Researcher: A loop tryptophan stands out at this site, beside a patch of helical tyrosines. The target is an ankyrin repeat domain-containing protein from Bacillaceae, and the design is a 92-residue minibinder.

Target: MDYLKLLRAENVSGLDEYLETHDVNEEINEQSLLYWAVYENNFAFTQRLIHHGVNINKKDKLGRTALHIACYFGFYDIAELLLQHHAIADDTCFERASKGWDGHYQSEVIDLLREYVQ

Starting binder: SMSVEEFEEKLVERLAEVVDEELPDLSEEEREKIKKLIKNQVAADLELSQDDAKIAVSALKKRLKKQYADEEYTGFGNALDKAIDEVYEEYQ

Computed backbone of the complex, before any changes:
Amino acid sequence: MDYLKLLRAENVSGLDEYLETHDVNEEINEQSLLYWAVYENNFAFTQRLIHHGVNINKKDKLGRTALHIACYFGFYDIAELLLQHHAIADDTCFERASKGWDGHYQSEVIDLLREYVQ
Amino acid sequence: SMSVEEFEEKLVERLAEVVDEELPDLSEEEREKIKKLIKNQVAADLELSQDDAKIAVSALKKRLKKQYADEEYTGFGNALDKAIDEVYEEYQ
Repeated sequence: MDYLKLLRAENVSGLDEYLETHDVNEEINEQSLLYWAVYENNFAFTQRLIHHGVNINKKDKLGRTALHIACYFGFYDIAELLLQHHAIADDTCFERASKGWDGHYQSEVIDLLREYVQ
Repeated sequence: SMSVEEFEEKLVERLAEVVDEELPDLSEEEREKIKKLIKNQVAADLELSQDDAKIAVSALKKRLKKQYADEEYTGFGNALDKAIDEVYEEYQ
């Protein structure tokens, strides 16, 4: 069973089956399952991985978290979901939201991050 | 037989041509800013996809189409999408 194929097909029931025999914190191509779900802007996969207890604050080799990726792309709903489940809103989140993939200041994501800064 | 690096170079070059072809009413300065942004976006998606051109192309197309979804830019967005497909077909 191939996680990235399930992700591209948006097959949520297949994800549940996959997680019966695979660690929710495993890596594929040196990135977490959560990373790939967020990169693909897949809210349902992200939500299901969180439900299965994924490590939300896991950093990749470059120190990036799933929330950093969501901020960089301006994925508001995914950023909100991650924050609601204790993703850390750090300075890098604000940097990514201020100058993201599209070169624009993501004011809605910045305002969202401010609600969760402690 | 084409490397990911050669793919990136060809893609950036071809998308820069699309900017010039589809946005002639913009100044040269404005077009160069868009070209630089697109170059950075291509590089970012290749890095974030772990140099997997298939993943990068799929994600890049979706984001660029949304970025240039305004009616004024629909022709440009469509041309970018087509050019990405054409370069990716050559990569394979």

Modeller: That tryptophan is the target's Trp101. All structures here, and all verdicts on binding, are computed rather than measured. Swapped residues always belong to the binder, and the partners they touch to the target.

Researcher: The first step combines Q41L and E47L in helix 2 with I55V and L60T in helix 3. Gln41 hydrogen-bonds to Trp101's backbone, Glu47 forms a salt bridge with Arg64, Ile55 rests against Trp36 and Tyr39, and Leu60 meets Trp101. Better binder or worse?

Modeller: A far worse one, by prediction, with no reliable placement on the target. Leucines cannot make those polar links, and the other two side chains shrink, so several losses may add up.

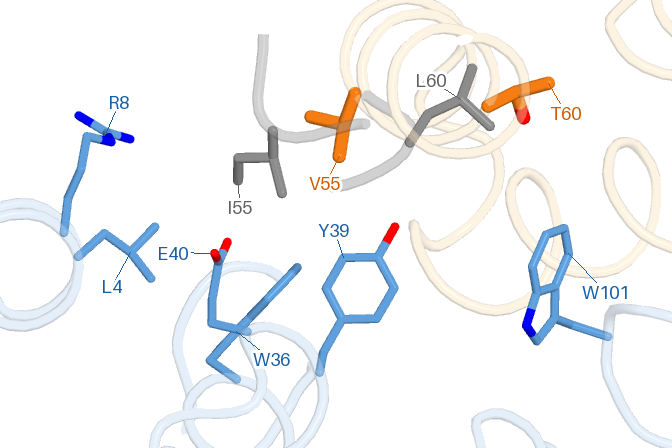
I55V and L60T near target Trp36, Tyr39 and Trp101, with old side chains gray, new ones orange and target residues blue. Dashes in these pictures mark polar contacts in a single prediction; some don't hold up in repeat predictions, and the text doesn't count them.

Researcher: Back on the starting design, take S58Y in helix 3 and A69S in a loop. Neither original residue holds a steady contact. What happens to affinity?

Modeller: Predicted affinity falls sharply, and the binding arrangement becomes uncertain. The contacts don't explain why.

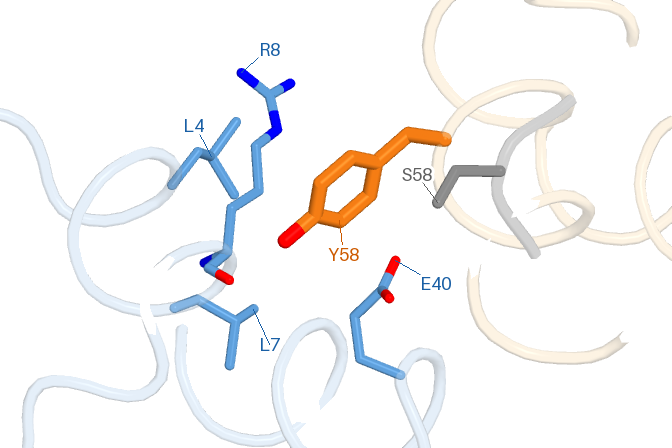
S58Y near target Leu4, Leu7, Arg8 and Glu40.

Researcher: Consider S3T, E13K, A44S and K54E. Ser3 and Glu13 have no lasting partners, Ala44 in helix 2 sits against Tyr72, and Lys54 in helix 3 lies near the likewise positive Arg8. Is this likely to hurt?

Modeller: No, it should help, and this becomes the current lead. Ser44 hydrogen-bonds to Tyr72, Glu54 only grazes Arg8, and binder Gln50 gains a hydrogen bond to target Gln31. Thr3 and Lys13 remain uninvolved. Added bonds and relief of charge repulsion are plausible causes, though no swap is isolated.

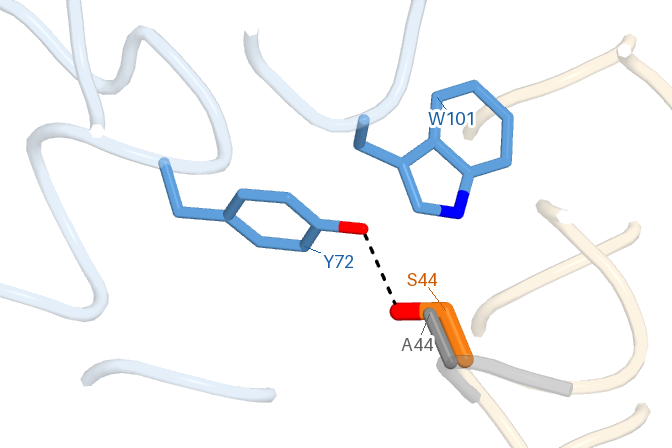
A44S beside target Tyr72 and Trp101.

Researcher: Take L48V, D52R, K62L and L64F. Leu48 in helix 2 nestles among Tyr39, Tyr72 and Phe73, with a backbone hydrogen bond to Tyr35. Asp52 brushes Asn29, Lys62 brushes Glu40, and Leu64 leans on Trp101. Does this outperform the current lead?

Modeller: No, it is predicted to underperform badly, without a dependable docking position. Shorter, branched valine may fill the aromatic pocket poorly, but the other swaps could contribute.

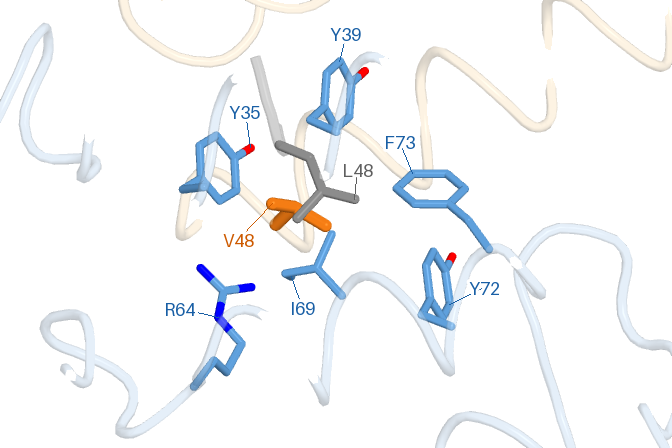
L48V among target Tyr35, Tyr39, Tyr72 and Phe73.

Researcher: K62Q and Q67E both lie in helix 3. Lys62 lightly touches Glu40, while Gln67 skims Trp101 and Asp102. Do they damage binding?

Modeller: They do; modelled binding suffers greatly and no convincing complex emerges. Removing a positive charge near Glu40 and adding a negative one near Asp102 could both be unfavorable.

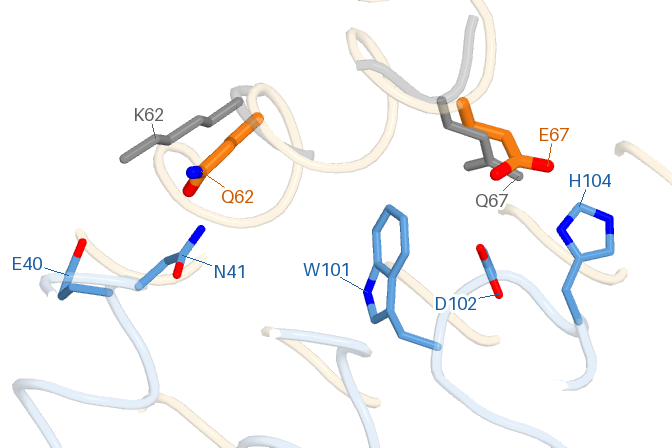
K62Q and Q67E, overlaid on the earlier pose, near target Glu40, Trp101 and Asp102.

Researcher: What about D45E with S58Y? Asp45 in helix 2 hydrogen-bonds to Tyr39 and Trp101, and Ser58 just reaches Arg8. Is the binder better or worse?

Modeller: Better, in the prediction, so both swaps join the current lead. Glu45 keeps those bonds, and its extra methylene adds packing against Tyr39, Phe73 and Trp101. Tyr58 lies against Arg8 and Glu40. Binder Lys62 gains a hydrogen bond to Glu40's backbone, while binder Arg63 loses one to Tyr39. Broader packing probably helps. S58Y also appeared in a losing step, so its company seems to matter.

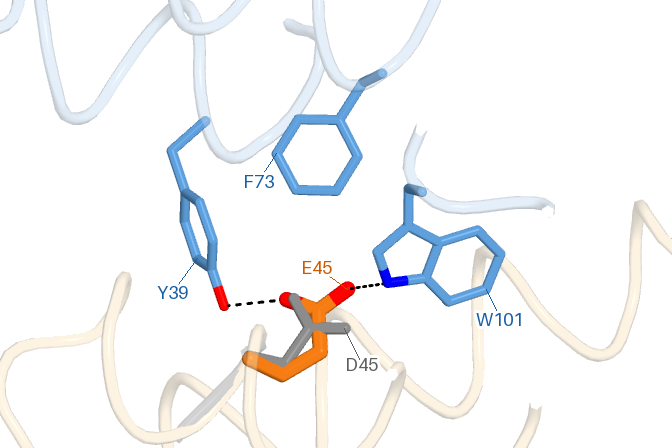
D45E among target Tyr39, Phe73 and Trp101.

Researcher: Try E45D, E47K, A56N and K62S. Glu45 bonds to Tyr39 and Trp101, Glu47 pairs with Arg64, Ala56 grazes Tyr39, and Lys62 bonds to Glu40's backbone. How does affinity respond?

Modeller: Computed affinity drops steeply, leaving no trustworthy pose. Aspartate at 45 was workable earlier, so I suspect the others more, especially E47K, which would put a positive charge opposite Arg64.

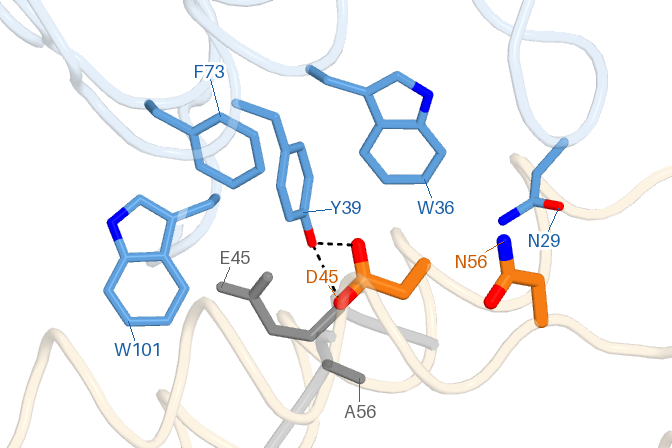
E45D and A56N near target Trp36, Tyr39, Phe73 and Trp101.

Researcher: L37K and E45K put lysines in helix 2, where Leu37 contacts Asp102 and Glu45 links Tyr39 with Trp101. Would that hurt the interaction?

Modeller: Yes, it likely hurts a great deal, and the placement is unresolved. Lysine might seem suited to Asp102, but at 45 it cannot accept a hydrogen bond from Trp101's ring as a carboxylate can.

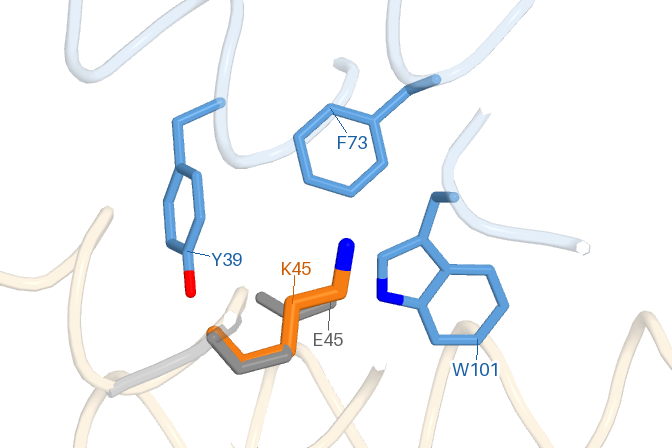
E45K, overlaid on the earlier pose, with target Tyr39, Phe73 and Trp101.

Researcher: With L37Q and Q41A, the swaps replace the leucine against Asp102 and the glutamine that touches Trp101 and bonds to its backbone. Does this variant beat the current lead?

Modeller: No, it falls far short in the model, with no settled binding mode. Alanine lacks glutamine's reach and amide, which may loosen the hold on the tryptophan loop.

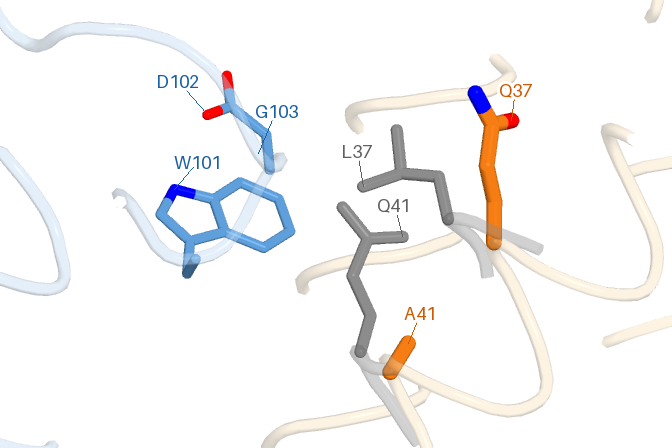
Q41A and L37Q beside target Trp101, Asp102 and Gly103.

Researcher: Assess E45N, E54V, I55V and Q67M. Glu45 bonds to Tyr39 and Trp101, and Ile55 covers Trp36 and Tyr39. Glu54 has only a faint contact with Arg8, as does Gln67 with Trp101 and Asp102. Is binding damaged?

Modeller: It is, severely, by prediction, and the docking is unreliable. Losing the carboxylate at 45 and trimming Ile55 are plausible causes that this step cannot separate.

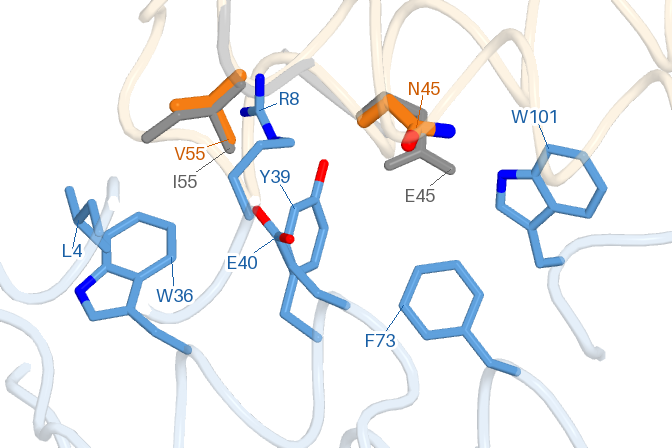
I55V and E45N, overlaid on the earlier pose, near target Trp36, Tyr39, Phe73 and Trp101.

Researcher: Consider E45R with R63L. Glu45 bridges Tyr39 and Trp101. Arg63 in helix 3 bonds to Tyr39's backbone and lies along Phe73 and Trp101. A better binder or a worse one?

Modeller: A much worse predicted binder, in a shifted pose. Arg45 still engages Tyr39 and Phe73 but not Trp101, and Leu63 holds no steady contact. The binder also loses its links from Gln41 to Trp101, Glu47 to Arg64 and Gln50 to Gln31. The original pair may help position the whole interface.

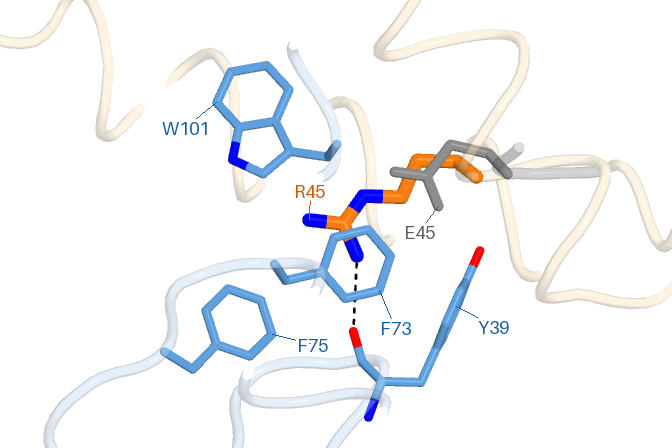
E45R with target Tyr39, Phe73, Phe75 and Trp101.

Researcher: I55Y and L64V change helix 3, where Ile55 sits on Trp36 and Tyr39, and Leu64 on Trp101. What is the effect on affinity?

Modeller: Affinity is expected to decrease. Tyr55 keeps both partners, reaches Arg8 and hydrogen-bonds to Glu40, while Val64 hardly meets Trp101. Lost tryptophan packing may outweigh those additions, or tyrosine may fit less comfortably than its contacts suggest.

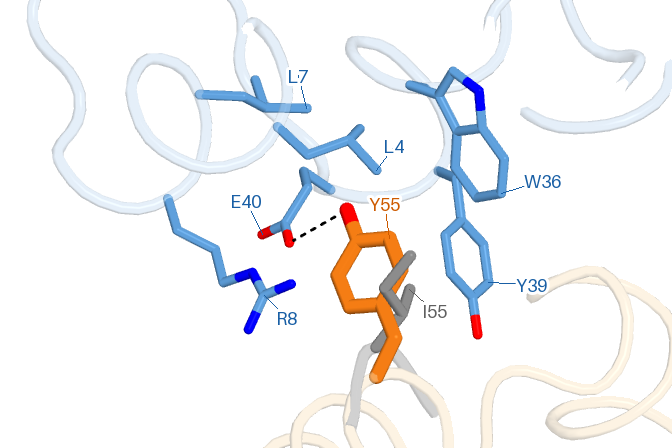
I55Y near target Arg8, Trp36, Tyr39 and Glu40.

Researcher: Take L37Q, Q50K, D52S and Y58H. Leu37 touches Asp102. In the loop between helices 2 and 3, Gln50 contacts Asn29 and Trp36 and bonds to Gln31, and Asp52 brushes Asn29. Tyr58 spans Arg8 and Glu40. Is that likely to hurt?

Modeller: Yes, it probably does. Gln37 bonds to Asp102's backbone, and salt bridges form from binder Lys50 to Glu30, Glu54 to Arg8 and Lys62 to Glu40. But Lys50 leaves Asn29 and Trp36, Ser52 has no steady partner, and His58 keeps only Arg8. Surface salt bridges, competing with water, may not repay the lost packing.

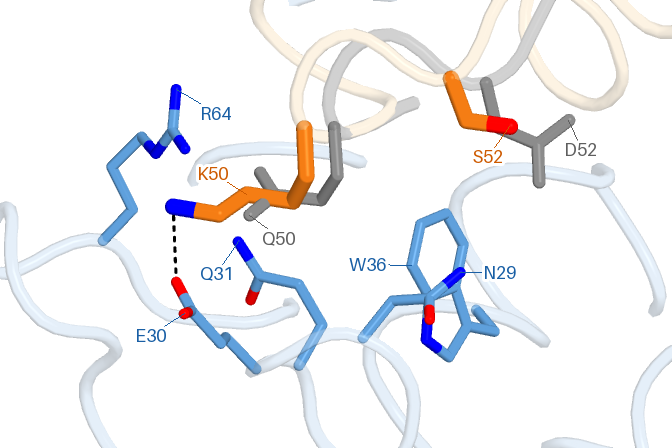
Q50K and D52S near target Asn29, Glu30, Gln31 and Trp36.

Researcher: S44L and E45A replace neighbors that hydrogen-bond to the target, Ser44 to Tyr72 and Glu45 to Tyr39 and Trp101. Does the variant outperform the current lead?

Modeller: No, its predicted binding is far weaker and its position unclear. Neither new side chain can hydrogen-bond, and leucine may crowd a spot where small alanine and serine both fit.

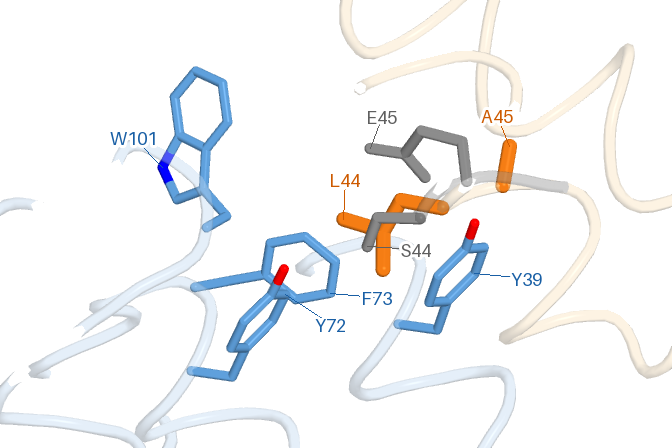
E45A and S44L near target Tyr39, Tyr72, Phe73 and Trp101.

Researcher: A59V and L60F are adjacent in helix 3. Ala59 rests on Tyr39, and Leu60 now only grazes Trp101. Do these swaps damage binding?

Modeller: They don't; predicted binding improves, and both enter the current lead. Val59 touches Glu40 as well as Tyr39, and Phe60 settles against Trp101. The larger nonpolar side chains probably fill spare room, though their separate shares are unknown.

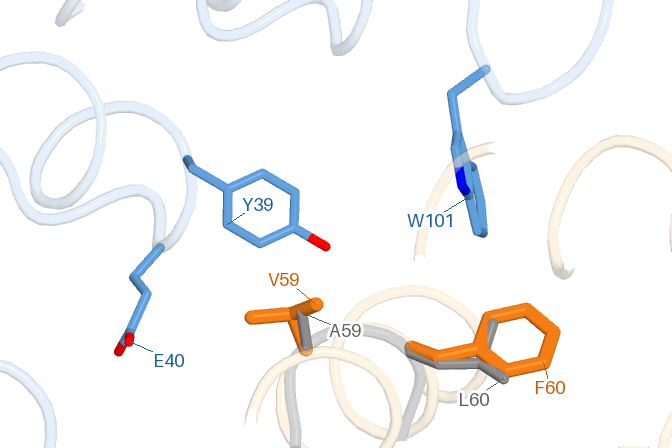
A59V and L60F against target Tyr39, Glu40 and Trp101.

Researcher: What of Q50E and I55L? Gln50 bonds to Gln31 and touches Asn29 and Trp36, while Ile55 lies over Trp36 and Tyr39. Better or worse?

Modeller: Far worse, as modelled. Both lose their former partners, with Glu50 meeting Leu62 and Leu55 meeting Tyr35, which suggests the binder has moved. Glutamate lacks glutamine's hydrogen-bond donor and leucine branches differently from isoleucine, so either could upset the fit.

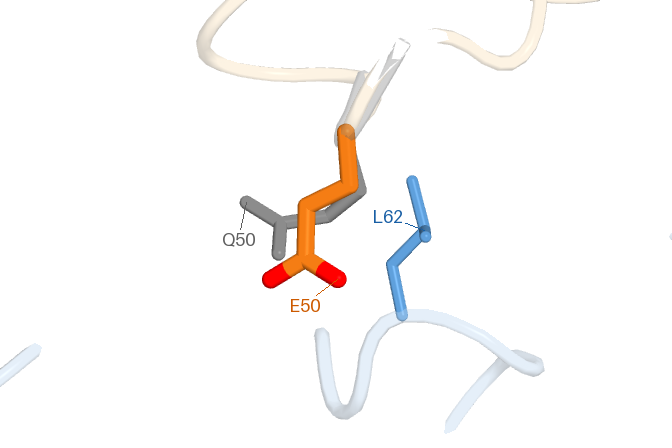
Q50E beside target Leu62, with the old binder overlaid on the new pose.

Researcher: Evaluate L48M, Q50E, A56Y and Y58Q. Leu48 occupies the aromatic pocket, Gln50 bonds to Gln31, Ala56 skims Tyr39, and Tyr58 covers Arg8 and Glu40. Where does affinity go?

Modeller: Sharply down, by prediction, with no credible pose. Q50E again accompanies a large loss, but a bulky tyrosine at 56 or altered packing at 48 and 58 could also be responsible.

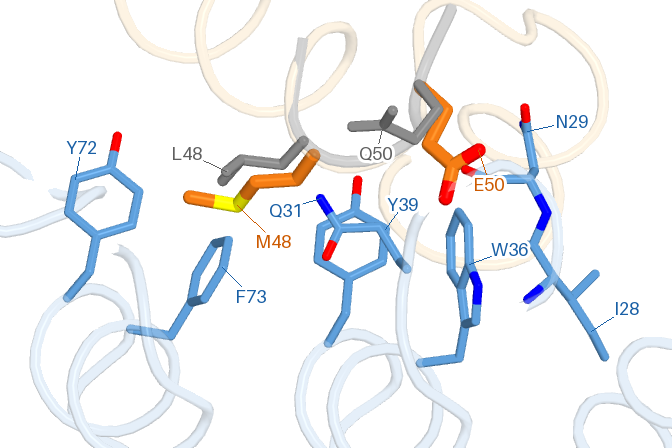
L48M and Q50E, overlaid on the earlier pose, near target Gln31, Trp36, Tyr39, Tyr72 and Phe73.

Researcher: Which design comes out best overall?

Modeller: The one carrying S3T, E13K, A44S, D45E, K54E, S58Y, A59V and L60F. It is predicted to bind far better than the start, through a confidently modelled interface.

Final binder: SMTVEEFEEKLVKRLAEVVDEELPDLSEEEREKIKKLIKNQVASELELSQDDAEIAVYVFKKRLKKQYADEEYTGFGNALDKAIDEVYEEYQ

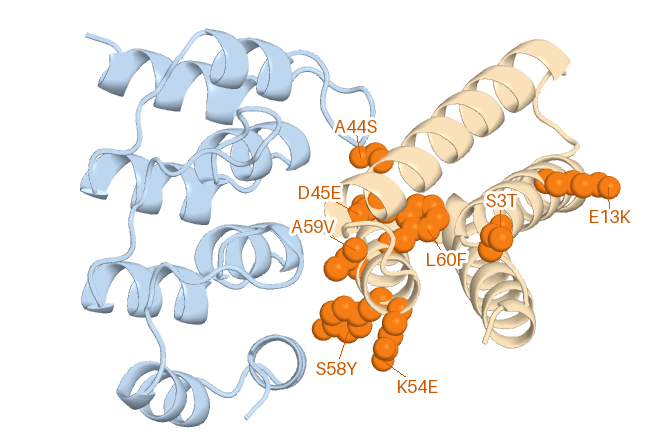
The whole final complex, with the target pale blue, the binder pale orange and side chains changed from the start as orange spheres.

Researcher: So what does this target want from a binder?

Modeller: The predictions favor snug packing on its aromatic residues, secured by hydrogen bonds. In binder helix 2, that means glutamine at 41 for Trp101's backbone, a small hydroxyl at 44 for Tyr72, glutamate at 45 between Tyr39 and Trp101, an acid at 47 for Arg64, and leucine at 48 in the aromatic pocket. Loop Gln50 suits Gln31 and Trp36. In helix 3, Ile55 and Val59 cover Tyr39, Tyr58 and Lys62 engage Glu40, and Phe60 and Arg63 flank Trp101.

They disfavor like charges facing Arg8, Arg64 or Asp102, losing the acid at 45, shrinking the nonpolar contacts, and trading packing for surface salt bridges. Since every step combines swaps, these preferences for individual positions remain inferences.